Biochemist: The target is U-scoloptoxin(16)-Er10a, from the centipede Ethmostigmus rubripes.

Its sequence: GERQYKTESRNGKCVGEDDQLHAPTEVWYNDNDCSEHTCVNDDTGYYEIIRRCTLIAYPDECHMINGTGPRYPQCCCKVTCELD

The starting minibinder: GGKEKKTFSTISADEGEEIFNEMYAALEKESKKAKDKKKMEKIMNEKLEELKKVSTSEEEFQNFKSFSEVILKILLR

Here is the predicted structure of the unmutated complex.
């Protein structure tokens, strides 16, 4: 999923969720929770866009498997279902 | 013969997670009542229309669609 949050600004940069300064258009990653972050700004302020993996319900015939990479979006888990 | 494995991505738009999980809950509830295939297909198709509107790509929508179809097949067994 993707969500936008109004954030504090300092010296023309976003104060990110990681408590670091990021310039507008800068993209950064939190590999611990598999998220992608972007600083944007417009005439109303500074915003952080956060993209995360989706939490999907599924029946017992399916199970979760790890993603194929260390960074969003490849770090997102996949769901595998077996059918007869 | 043997087992078929189908794998689905968990990368989706913000609203897609909520709509998909609402669909699953509705299908599961209906499967415990009468297990009416026509009614369950209607539920799935209505939710897939909502998912189409919020998906950010055709690939994302097709992932939801194929996953939904597998879930329906499982719940109808």
């Amino acid at each position: 999923g993707e969500r936008q949050y109004k954030t504090e600004s300092r010296n023309g940069k976003c104060v990110g969720e990681d408590d670091q300064l990021h310039a507008p258009t800068e993209v950064w990653y939190n590999d611990n929770d598999c998220s992608e972050h972007t600083c944007v700004n417009d005439d109303t302020g500074y915003y952080e866009i956060i993209r995360r993996c989706t939490l999907i319900a599924y029946p017992d015939e399916c199970h979760m498997i790890n993603g194929t990479g260390p960074r969003y979006p490849q770090c997102c888990c996949k769901v595998t279902c077996e059918l007869d | 013969g043997g087992k078929e494995k189908k794998t689905f991505s968990t990368i989706s738009a913000d609203e897609g997670e909520e709509i998909f999980n609402e669909m699953y809950a509705a299908l599961e509830k209906e499967s415990k009542k009468a297990k009416d295939k026509k009614k369950m297909e209607k539920i799935m198709n209505e939710k897939l229309e909502e998912l189409k509107k919020v998906s950010t790509s055709e690939e994302e929508f097709q992932n939801f669609k194929s996953f939904s179809e597998v879930i329906l097949k499982i719940l109808l067994r």

Where do they meet?

Structural biologist: The binder's strand pairs with target V79 to L83, its helices cover target T54 to E61, and its loop reaches the target's N-terminus. All structures and outcomes here are predictions, without experimental backing.

Biochemist: How does binder replacement T10M compare with the start?

Structural biologist: Its predicted affinity matches closely, so T10 stays. This loop threonine touches target C77 and K78. Methionine also reaches target I56 and V79 but cannot keep the hydrogen bond to C77's backbone, perhaps an even trade.

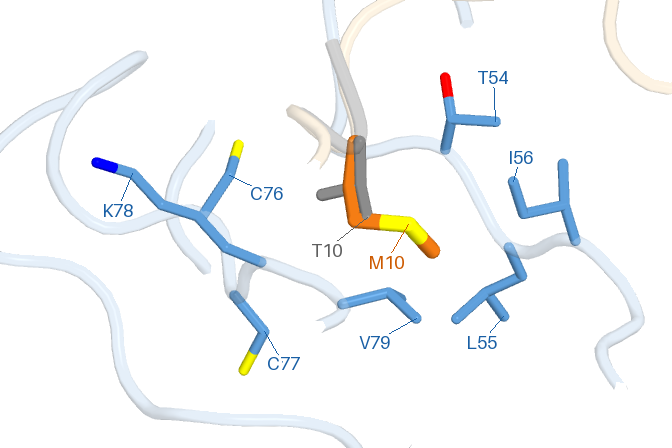
T10M beside target T54 to I56 and C76 to V79, with the old side chain gray, the new orange and target residues blue. Only one of the repeated predictions is pictured each time, with dashes for its possible hydrogen bonds; only those that persist from model to model count as bonds in the text.

Biochemist: Is binding expected to be better or worse after I11P?

Structural biologist: Better, by prediction, and it becomes the best design so far. I11 lies against target P73 and C76; proline instead meets target I56 and makes a backbone hydrogen bond to T54. Binder T10 loses its hydrogen bonds, but a stiffer, repositioned loop may more than compensate.

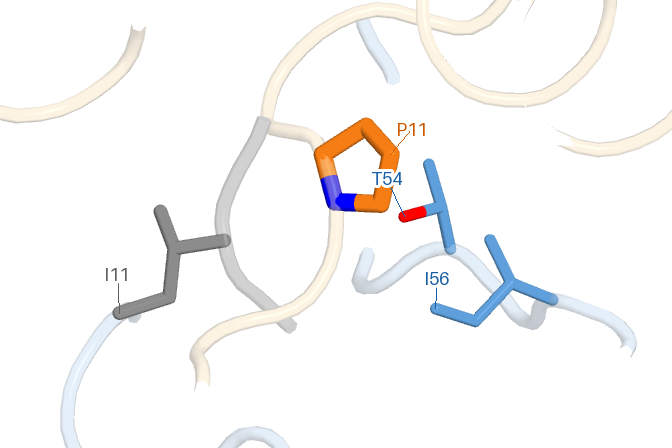
I11P near target T54 and I56, with the old binder overlaid on the new pose.

Biochemist: Before I order S12P, is it predicted to hurt?

Structural biologist: Yes, modelled binding suffers badly. Proline keeps the backbone hydrogen bond to target G1 and adds target Y72, but binder P11 leaves target I56. Consecutive prolines may overconstrain the loop.

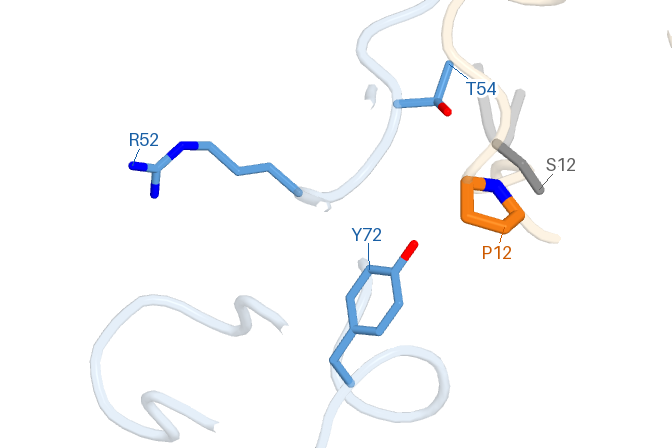
S12P with target R52, T54 and Y72.

Biochemist: What's the verdict on V70L?

Structural biologist: Unfavorable, with weaker predicted binding. Both side chains reach target C81 and L83 from the third helix, while the salt bridges from binder K5 to target E82 and binder D14 to target R3 disappear. The larger leucine may shift the fit.

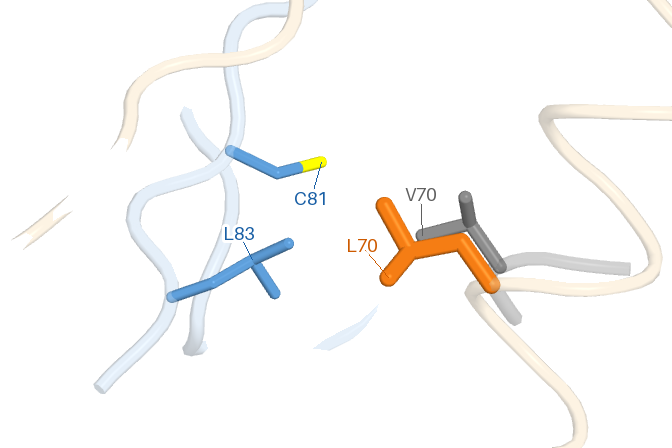
V70L with target C81 and L83.

Biochemist: How does F20Y compare with the best design so far?

Structural biologist: It falls short in predicted affinity. F20, in the first helix, rests on target I56. Tyrosine keeps that and hydrogen-bonds to target A57's backbone, but binder F8 loses target C81. Burying a hydroxyl may cost more than its bond repays.

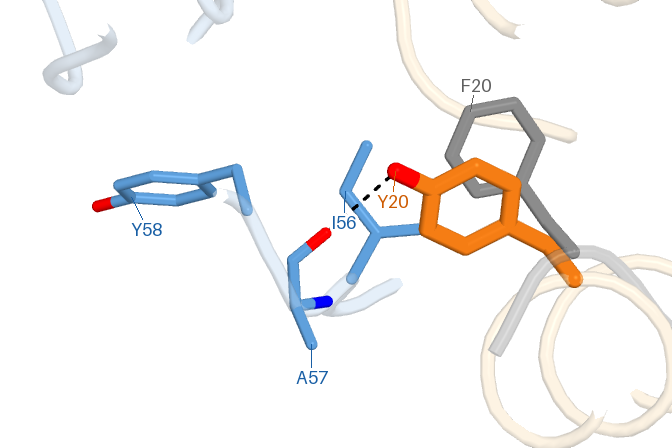
F20Y with target I56, A57 and Y58.

Biochemist: Better or worse after T10M/S12P/S66G?

Structural biologist: Far worse, the prediction says. Methionine exchanges target I56 for T54, M64 and V79, P12 only grazes the target, and position 66 has no lasting contact either way. S12P is a suspect, given its effect alone, but this trial cannot apportion blame.

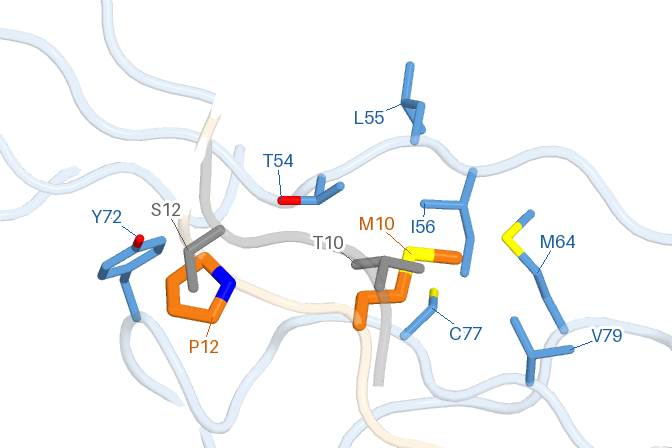
T10M/S12P with target T54 to I56, M64, Y72, C77 and V79.

Biochemist: Would E17N do any harm?

Structural biologist: Yes, computed binding weakens. E17, in the first helix, lies along target T54 and L55 and hydrogen-bonds to L55's backbone. Asparagine reaches only T54, probably because it is one carbon shorter.

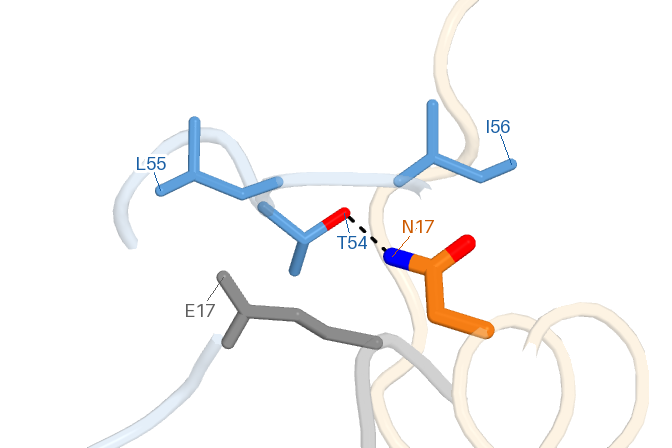
E17N with target T54, L55 and I56.

Biochemist: What's the verdict on K5N/P11Q/F20L?

Structural biologist: Slightly unfavorable for predicted binding, so we still carry only I11P. In the strand, N5 loses the salt bridge to target E82. Q11 leaves target T54 and I56 for P73, while L20 still touches I56. Their separate effects are unresolved.

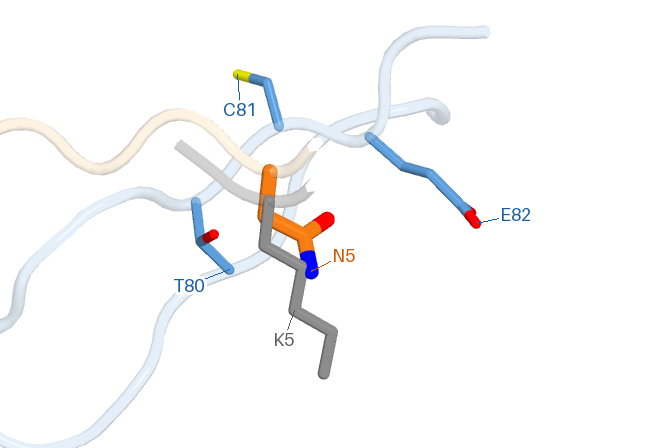
K5N with target T80, C81 and E82.

Biochemist: How does E17Q compare?

Structural biologist: It is predicted to outperform the best design so far, and joins I11P. Glutamine has glutamate's length without its charge, keeping the contacts with target T54 and L55, hydrogen bond included. The contacts don't explain the gain.

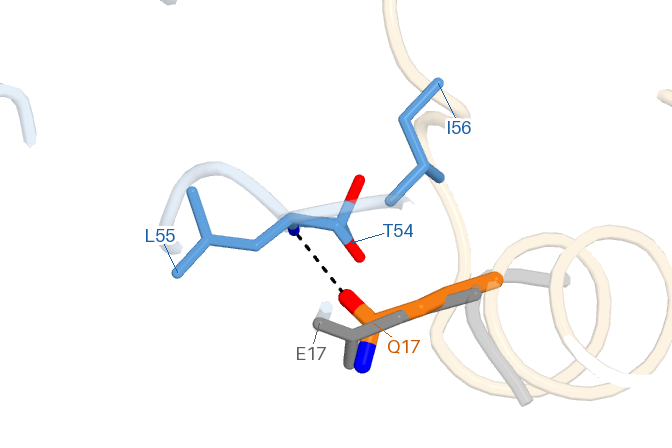
E17Q with target T54, L55 and I56.

Biochemist: Should I expect better or worse after I71F?

Structural biologist: Worse, as modelled. I71, in the third helix, touches target P59. Phenylalanine adds target Y58, but binder F8 loses target C81 and binder T10 loses target I56. Accommodating the ring may disturb packing elsewhere.

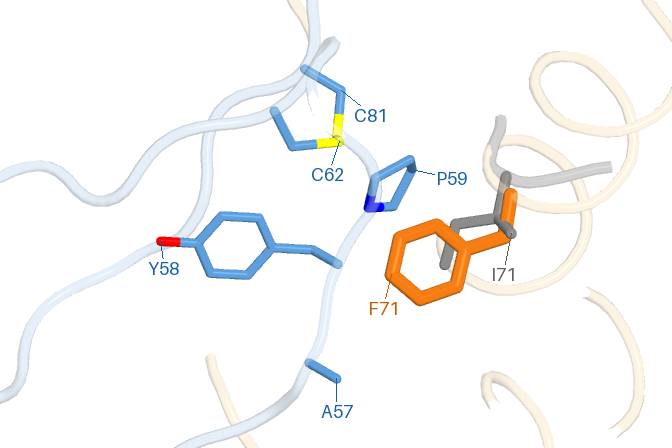
I71F with target A57 to P59, C62 and C81.

Biochemist: Before P11Q goes on the order sheet, does it hurt?

Structural biologist: Yes, predicted binding drops sharply. Glutamine again abandons target T54 and I56 for P73, suggesting that proline holds the loop in place. Why the earlier trial containing P11Q loses so much less is unclear.

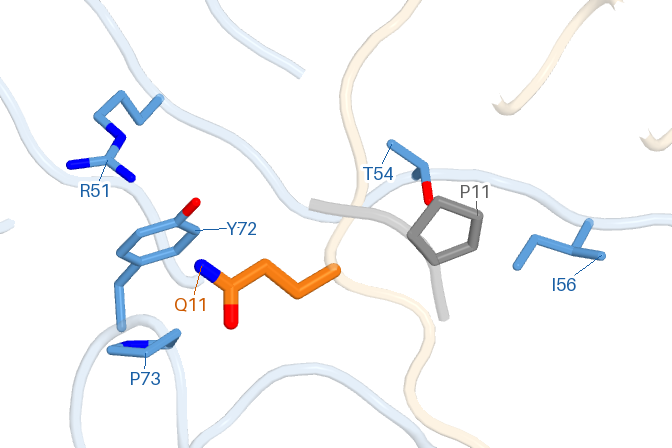
P11Q with target R51, T54, I56, Y72 and P73.

Biochemist: What's the verdict on T10M/F20V/K29E?

Structural biologist: Mildly favorable: predicted binding improves slightly, and all three are kept. Where T10 touches only target I56, methionine spreads across target T54 to I56, M64 and C77 to V79. V20 retains target I56, and position 29 makes no stable contact before or after. Valine may leave room for methionine, but no replacement can be credited alone.

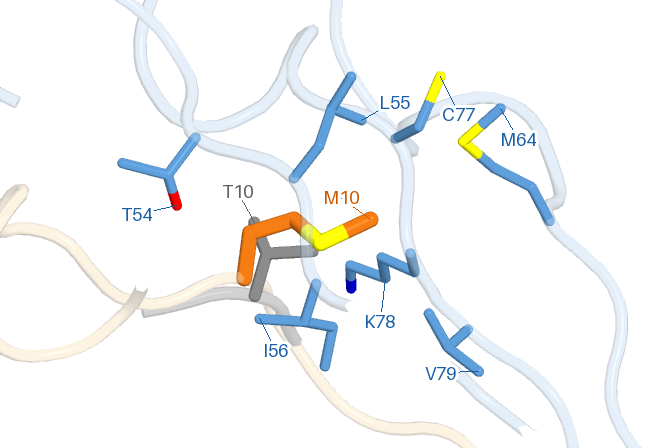
T10M with target T54 to I56, M64 and C77 to V79.

Biochemist: How does V20R compare with that design?

Structural biologist: It falls far short in predicted affinity. Arginine gives up target I56 and merely brushes T54, while binder M10 loses target I56 and M64. A long, charged side chain probably suits this nonpolar patch poorly.

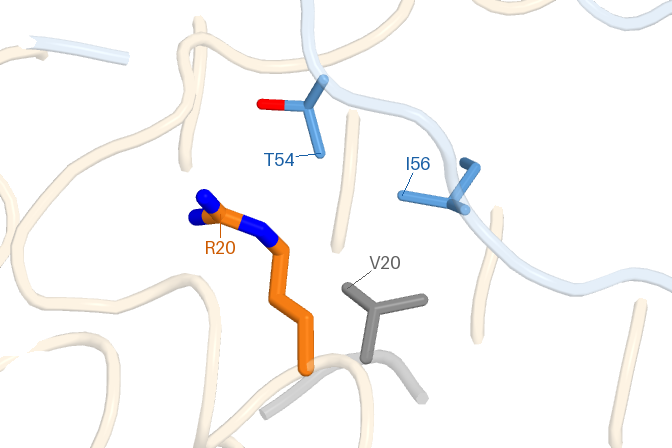
V20R with target T54 and I56.

Biochemist: Better or worse with S9E?

Structural biologist: Neither; expected binding is similar, so S9 stays. This loop serine hardly reaches target K78, whereas glutamate forms a salt bridge with it. Binder D14 loses its bridge to target R3, possibly cancelling the benefit.

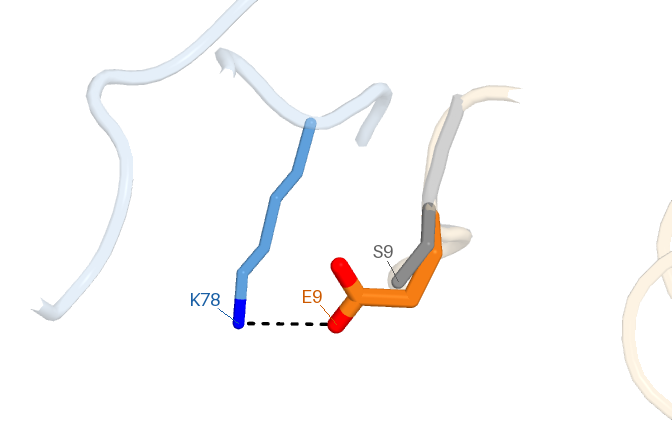
S9E with target K78.

Biochemist: Does reverting with Q17E hurt?

Structural biologist: No, it is predicted to be essentially neutral, and Q17 stays. Contacts with target T54 and L55 persist. Elsewhere, binder R77 gains a salt bridge to target D84 and binder D14 loses one to target R3. Glutamine's earlier advantage may depend on the surrounding sequence.

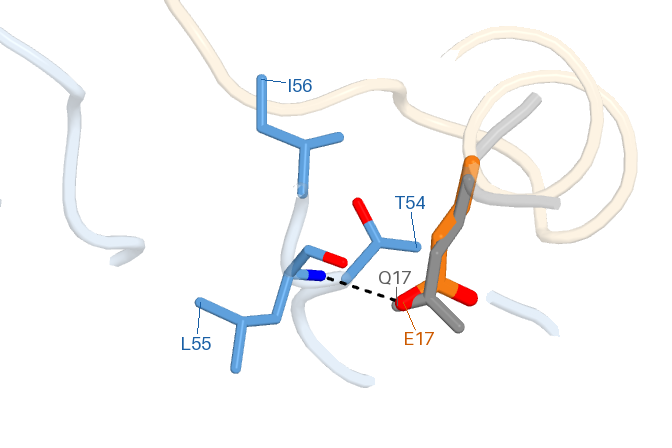
Q17E with target T54, L55 and I56.

Biochemist: Which design is best overall?

Structural biologist: T10M/I11P/E17Q/F20V/K29E, predicted to bind far better than the start, with a confidently modelled interface.

Its sequence: GGKEKKTFSMPSADEGQEIVNEMYAALEEESKKAKDKKKMEKIMNEKLEELKKVSTSEEEFQNFKSFSEVILKILLR

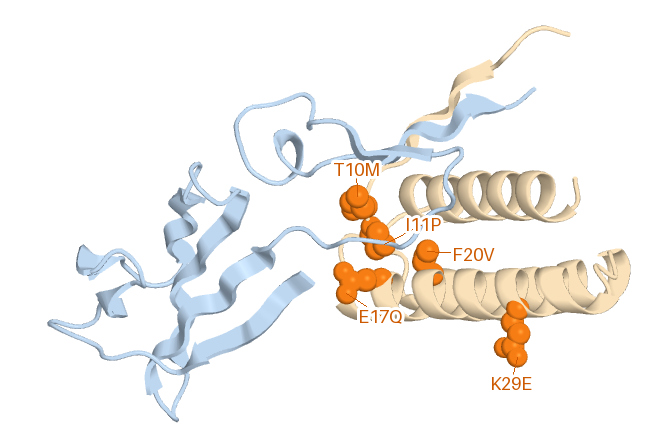
The whole final complex, target pale blue and binder pale orange, with side chains that differ from the start as orange spheres.

Biochemist: What does this target want from a binder?

Structural biologist: The predictions favor a paired strand, with binder E4, K6 and F8 making backbone hydrogen bonds to target L83, C81 and V79. Beside it, they favor nonpolar side chains around target I56: proline at binder position 11, F67, and M10 with V20, a pair supported only in combination. Binder position 17 seems to need the reach of glutamine or glutamate to bond to target L55's backbone.

Binder Y24, I71 and I74 cover target P59, and binder V70 meets target C81 and L83. At the edges, binder D14 and R77 form salt bridges with target R3 and E61.

On the binder, the predictions disfavor proline at 12, glutamine at 11, asparagine at 17, tyrosine or arginine at 20, and the bulkier leucine at 70 or phenylalanine at 71. An added hydrogen bond or salt bridge is not enough in itself, so weigh each new contact against those lost elsewhere.